# Reshaping a nanobody against an acyl carrier protein

A glutamate stands out on one helix of this target, a negative charge among leucines, serines and a methionine. The protein is an acyl carrier protein from a Gemmatimonadales bacterium, and the binder is a nanobody. Every structure here is a prediction, and every verdict on binding is computed from those structures rather than measured.

Target sequence: MGDESRISSRVRQLLAQVLDVPPDSIGPGFSADSTGGWTSLNHLMLVSQLESEFEVVFSNQEIGELTSFTAIIEALGRRLDAGT

Starting nanobody: DVQLVESGGGVVQPGGSLRLSCVASGYTSSFFEIGWYRQAPGKEREKVAHITSSGKTYYADSAKGRFTISRDESKNTVYLQMNSLRPEDTAAYYCRALGIESPSDYWGQGTLVTVSS

Computed backbone of the complex, before any changes:
């Protein structure tokens, strides 16, 4: 109930905080390839915060795939919709 | 090769305590974060607690007030002190390290905790 809108908003906030960018600069095309601040350290900080915020545990494969705003939303959608 | 070895699991009665240890070895760089996770039969693996290289800690709601994570950098060991244990804490407990090198995470083999009367 309101999960996708709430998920997108919270993910945008976490990305903005971790990467130190304005939240309104984060749209569907935002990715590690499109920004210079998405370092390996910031990536791990993001993964840890996503796991804590959404109470999920990403696989090693998923950790490597969480490299865009859209990919993160899709991964969280799968985890939360699967009835975790 | 990075290895994480958990120990300290066992069988205790409700209200009891256990201290889990996770010893890290075989690494050439520091980990960003080390945490404890658990998986009960038929359930998904869940985070219990973590501690970062800077000492910042996190606890899941189910652990707050009962569990304490700490580390001894001189021994490359992370501890989980579990107090006031309940039957719903019964699970395999795993240590996980998140690192910058590939692969980004490493898991131990697990240690079993059983809380029953």
């Amino acid at each position: 109930m309101g999960d996708e809108s709430r998920i997108s908003s919270r993910v945008r906030q976490l990305l903005a905080q971790v990467l130190d960018v304005p939240p309104d600069s984060i749209g569907p095309g935002f990715s590690a390839d499109s920004t210079g601040g998405w370092t390996s350290l910031n990536h791990l900080m993001l993964v840890s915060q996503l796991e804590s915020e959404f109470e999920v545990v990403f696989s090693n494969q998923e950790i490597g795939e969480l490299t865009s705003f859209t990919a993160i939303i899709e991964a969280l959608g799968r985890r939360l919709d699967a009835g975790t | 090769d990075v290895q994480l070895v958990e120990s300290g699991g066992g069988v205790v009665q409700p209200g009891g305590s256990l201290r889990l240890s996770c010893v890290a070895s075989g690494y050439t760089s520091s980990f960003f974060e080390i945490g404890w996770y658990r998986q009960a039969p038929g359930k998904e693996r869940e985070k219990v607690a973590h501690i970062t290289s800077s000492g910042k800690t996190y606890y899941a709601d189910s652990a707050k007030g009962r569990f304490t994570i700490s580390r001894d950098e001189s021994k490359n060991t992370v501890y989980l002190q579990m107090n006031s244990l309940r039957p719903e804490d019964t699970a395999a407990y795993y240590c996980r390290a998140l690192g910058i090198e590939s692969p980004s995470d490493y898991w131990g083999q697990g240690t079993l905790v059983t809380v029953s009367s």

Numbering runs sequentially along each chain and follows no antibody scheme. That glutamate is the target's Glu51, and the starting nanobody faces its helix and the stretch just beyond. Each candidate is made from the best design so far and compared with it. Substitutions are always in the nanobody.

## F32W+Y58F+R96A

In the nanobody, Phe32 of CDR1 rests on the target's Leu41, Leu44 and Met45, and Tyr58 of CDR2 lies against target Ser52. Arg96 of CDR3 forms a salt bridge with target Glu51 and hydrogen-bonds to the backbone of target Phe58. With all three replaced, the candidate scores far below the start.

No reliable complex emerges. Alanine can supply neither of arginine's interactions, but the other substitutions may share the blame.

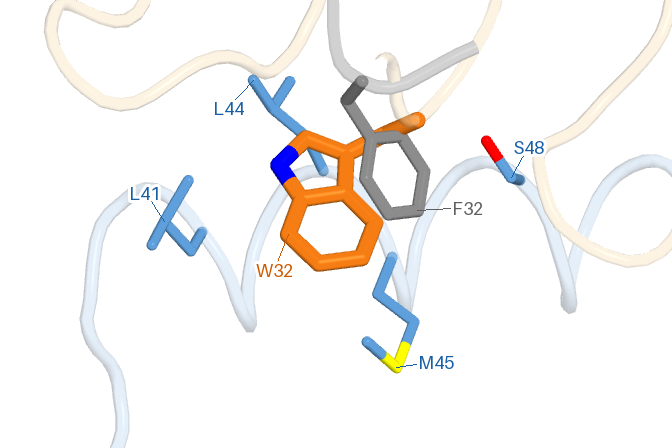
F32W beside target Leu41, Leu44, Met45 and Ser48, with the old side chain gray, the new one orange and target residues blue. Dashes in these pictures mark polar contacts in a single prediction; the discussion ignores those that don't recur across predictions.

## E101D+P103G+S104Q

These substitutions all fall in CDR3. Glu101 has no lasting target contact, Pro103 grazes the target's Asn60, and Ser104 brushes its Leu44, Asn60 and Ile63. Predicted binding is greatly reduced.

The model finds no dependable placement. Trading rigid proline for flexible glycine might loosen the loop, though the effects cannot be separated.

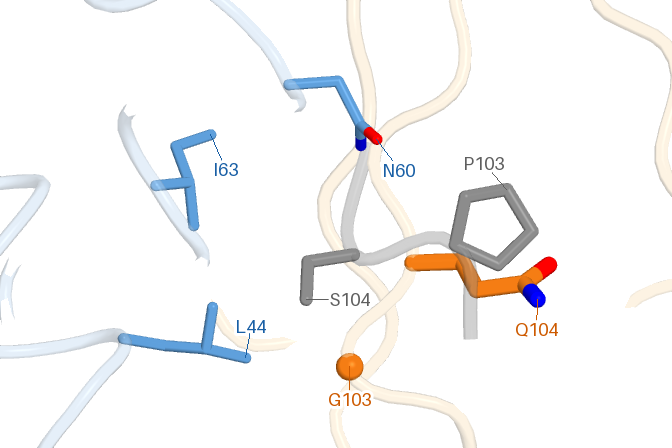
S104Q and P103G laid onto the earlier design's pose, near target Leu44, Asn60 and Ile63.

## G99V

Gly99, in CDR3, only skims the target's Leu44. Valine here is expected to help, and this candidate becomes the best design so far.

Val99 touches Leu44 just as lightly, so contacts do not explain the gain. Its branched side chain may restrict the loop to a useful shape.

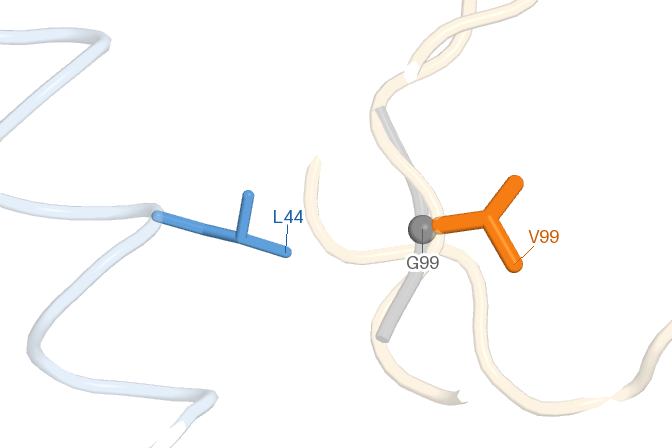
G99V next to target Leu44.

## V99S

Serine now replaces Val99 at the edge of target Leu44. The candidate scores below the best design so far, and valine stays.

The faint contact persists, and the nanobody's Ser104 even gains a hydrogen bond to target Asn60. Since valine outranks both glycine and serine, the position seems to favor some nonpolar, branched bulk.

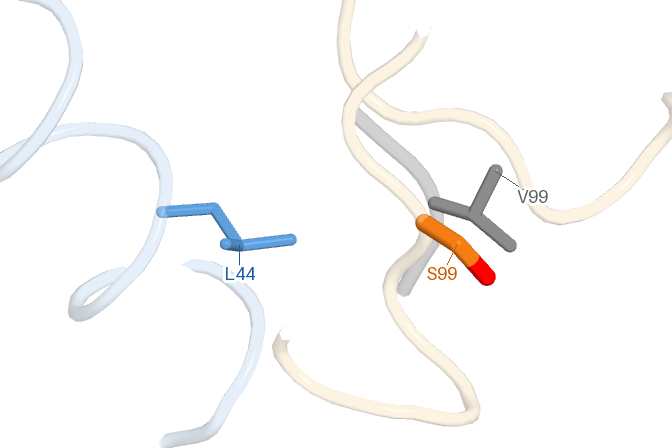
V99S next to target Leu44.

## F32T

This substitution shrinks Phe32, whose ring covers the target's Leu41, Leu44 and Met45. By the model, the result is less likely to bind.

Thr32 keeps the leucines but loses Met45, and a new hydrogen bond from nanobody Ser104 to target Asn60 does not compensate. Threonine is probably too small to cover this hydrophobic patch, so Phe32 is retained.

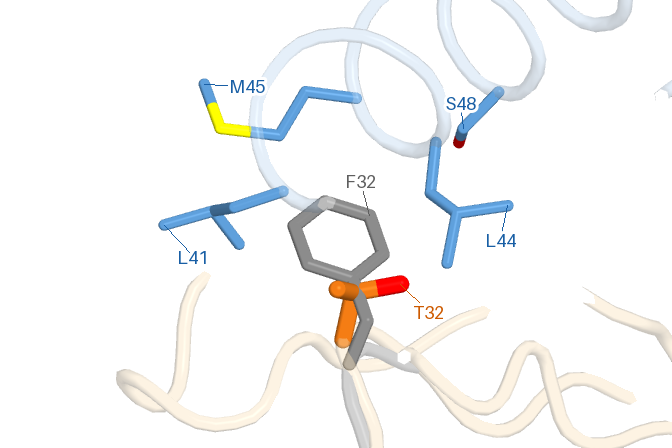
F32T with target Leu41, Leu44, Met45 and Ser48.

## Y58Q

Glutamine takes the place of Tyr58, which leans on the target's Ser52. Predicted binding is essentially unchanged, and tyrosine remains.

Gln58 hydrogen-bonds to that serine. A small polar residue can apparently be met by a ring or an amide to similar effect.

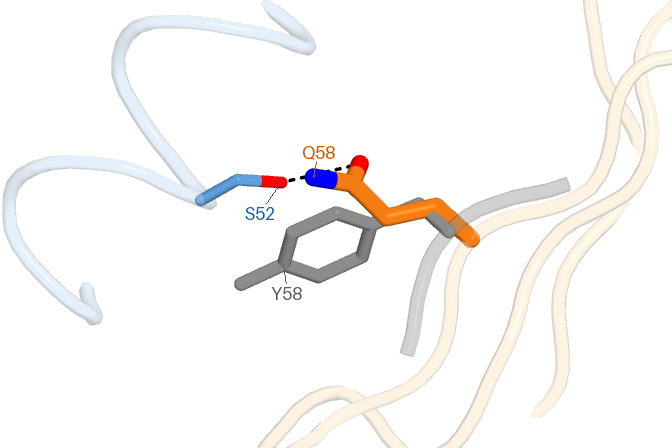
Y58Q beside target Ser52.

## R96Y

Arg96, the partner of target Glu51 and the target Phe58 backbone, becomes tyrosine. The candidate falls far below the best design so far.

No trustworthy pose is found. Tyrosine can donate a hydrogen bond but has no positive charge, so the loss of the salt bridge is a likely cause.

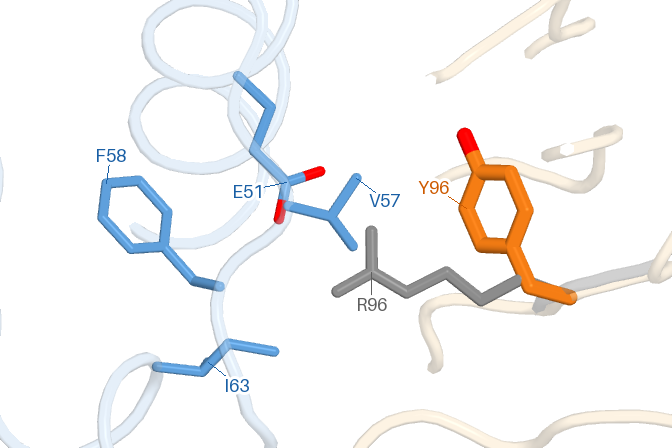
R96Y laid onto the earlier design's pose, among target Glu51, Val57, Phe58 and Ile63.

## R96W

Tryptophan is tried in place of the same arginine, with its links to target Glu51 and Phe58. This substitution is expected to hurt severely.

Again the complex is uncertain. A large ring might suit the target's nearby Val57 and Ile63, but bulk appears to be no replacement for arginine's charged, hydrogen-bonding tip.

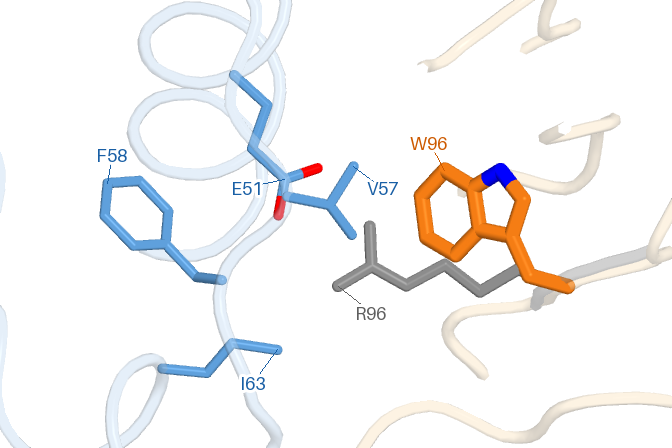
R96W laid onto the earlier design's pose, among target Glu51, Val57, Phe58 and Ile63.

## F32S+R96K+S104K

Here Phe32 gives up its ring over target Leu41, Leu44 and Met45. Lysine replaces both Arg96, paired with target Glu51, and Ser104, which grazes target Asn60. The model rates this candidate much less likely to bind.

It has no convincing pose. Lysine keeps the charge at position 96, though it lacks arginine's flat, forked end. Because shrinking Phe32 is already unfavorable alone, this candidate cannot tell us whether lysine would suffice.

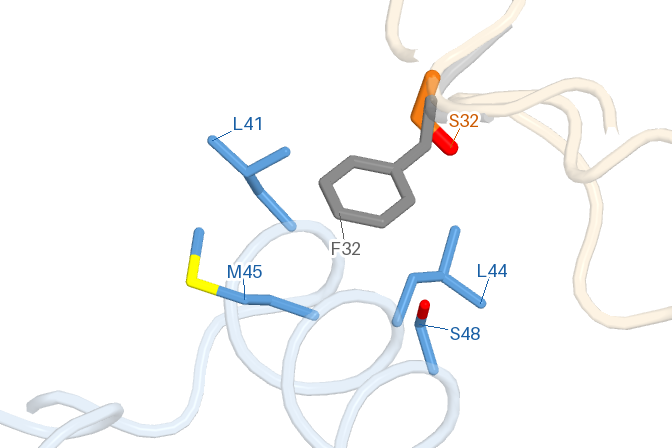
F32S laid onto the earlier design's pose, near target Leu41, Leu44, Met45 and Ser48.

## E33D

Glu33 of CDR1 hydrogen-bonds to the target's Ser48, and aspartate shortens it by one carbon. Predicted binding drops sharply.

Asp33 still makes that bond, while the nanobody's Asp105 no longer packs against target Asn60. The contacts hardly account for so large a drop. Perhaps the shorter reach shifts how the nanobody sits.

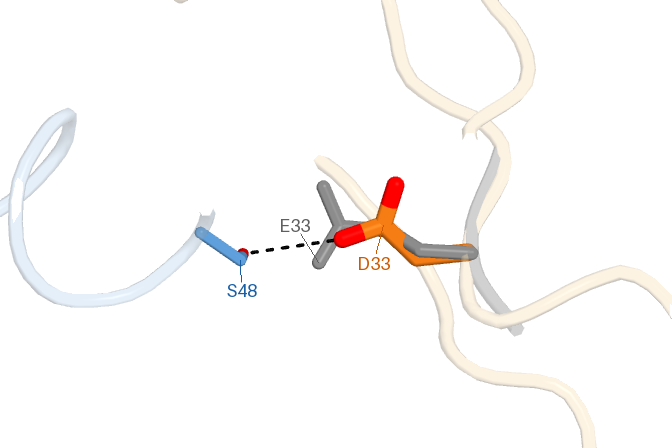
E33D beside target Ser48.

## P103V

In the best design so far, Pro103 of CDR3 sits against the target's Leu44. With valine there, predicted binding is improved, and the substitution is carried forward.

Val103 contacts target Ser40 and His43 as well as Leu44, although nanobody Ile100 loses its hold on Leu44. Broader coverage of the helix by a nonpolar side chain plausibly outweighs that loss.

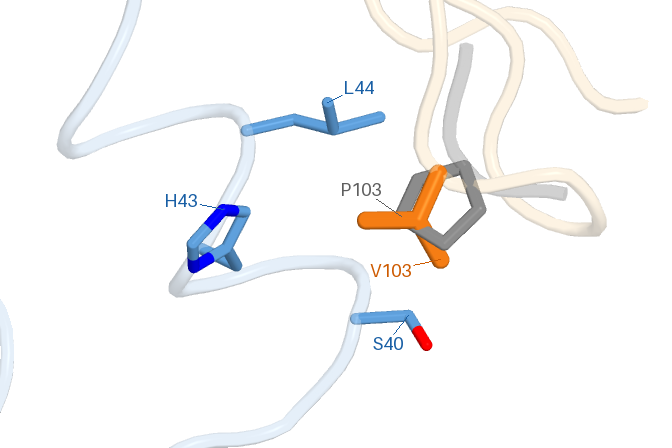
P103V with target Ser40, His43 and Leu44.

## T52N+S53N+D105S

The nanobody's Thr52 and Ser53, in CDR2, have no consistent target contact. Its Asp105, in CDR3, hydrogen-bonds to target Asn60 and packs against Asn60 and Ile63. This candidate scores above the best design so far, and all three substitutions are kept.

Asn52 stays clear of the target, and Asn53 just reaches target Leu41. Ser105 hydrogen-bonds to Asn60 through both backbone and side chain. A compact neutral residue may fit better there, but no substitution can be credited individually.

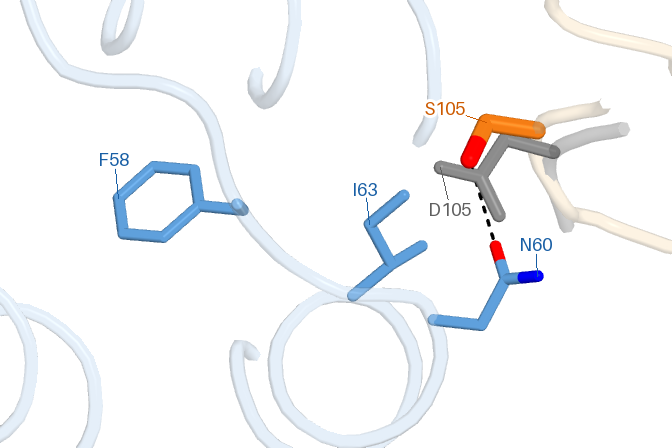
D105S with target Phe58, Asn60 and Ile63.

## S104Q

Ser104, in light contact with target Leu44 and Asn60, now becomes glutamine on its own. The candidate scores about level with the best design so far, so serine stays.

Gln104 settles against Asn60 without evident benefit. This hints that glutamine was not the problem in E101D+P103G+S104Q, although the surrounding loop has since changed.

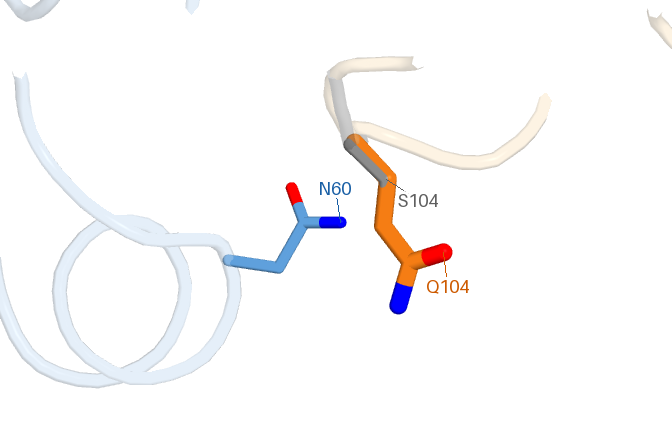
S104Q beside target Asn60.

## R96V

Valine replaces Arg96, which still engages target Glu51 and the target Phe58 backbone. Predicted binding is drastically reduced.

No credible pose remains, despite the gains made elsewhere. A small nonpolar residue fares like the aromatic ones, suggesting that the missing polar interactions matter more than the replacement's size.

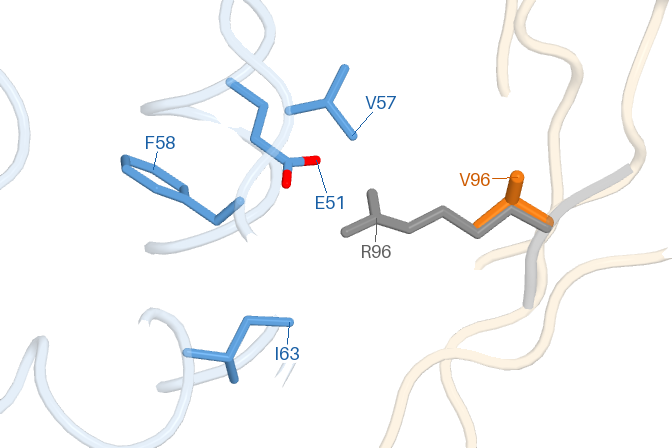
R96V laid onto the earlier design's pose, among target Glu51, Val57, Phe58 and Ile63.

## S105N

Asparagine lengthens Ser105, whose backbone and side chain both hydrogen-bond to target Asn60. The change is expected to hurt considerably.

Asn105 preserves those bonds and adds contact with target Ile63, but nanobody Leu98 comes away from target Leu44. The larger side chain may push CDR3 out of place, so extra contact locally need not mean a better interface.

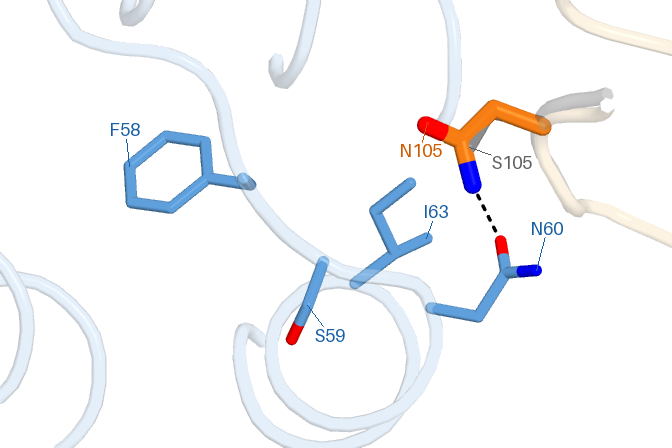
S105N with target Phe58, Ser59, Asn60 and Ile63.

## S104L

Leucine goes in at Ser104, on the fringe of target Leu44 and Asn60. By the model, the candidate is about as likely to bind as before, and it is not adopted.

Leu104 lies against Asn60, while nanobody Phe32 loses contact with target Leu41. With serine, glutamine and leucine scoring alike, this position appears tolerant.

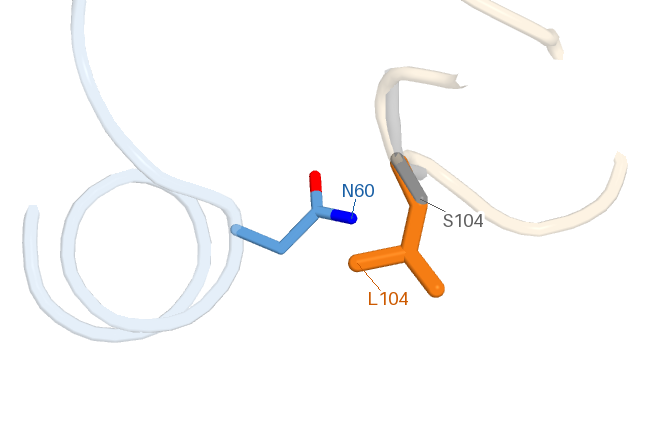
S104L beside target Asn60.

## The final design

The best design overall carries T52N+S53N+G99V+P103V+D105S. It scores far above the start, and its interface is predicted with confidence.

Final nanobody: DVQLVESGGGVVQPGGSLRLSCVASGYTSSFFEIGWYRQAPGKEREKVAHINNSGKTYYADSAKGRFTISRDESKNTVYLQMNSLRPEDTAAYYCRALVIESVSSYWGQGTLVTVSS

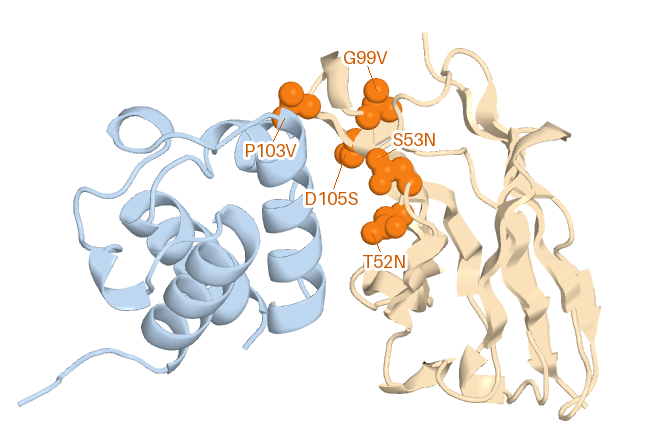
The whole final complex, with the target pale blue, the nanobody pale orange and side chains that differ from the start as orange spheres.

## What this target wants from a binder

The predictions favor arginine at nanobody position 96, reaching target Glu51 and the target Phe58 backbone. Every candidate without it loses a reliable pose, though lysine is never tested alone.

The target's Leu41, Leu44 and Met45 call for hydrophobic cover. The nanobody's Phe32 spans this patch, with Leu98 on Leu44, Ile100 on Leu41, and Val103 on Leu44 and target His43. Valine is also preferred at position 99, despite little direct contact. Framework Tyr37 and Trp107 cover target Val57, but are never varied.

At the polar contacts, side-chain length seems to matter. The model prefers glutamate to aspartate at position 33, facing target Ser48, and serine to asparagine at 105, facing target Asn60. Target Ser52 takes a hydrogen bond from nanobody Lys47 and accepts tyrosine or glutamine at position 58. Position 104 also offers latitude.

The changes to avoid, on these predictions, are removing Arg96, shrinking Phe32, shortening Glu33, putting serine at 99 and enlarging Ser105.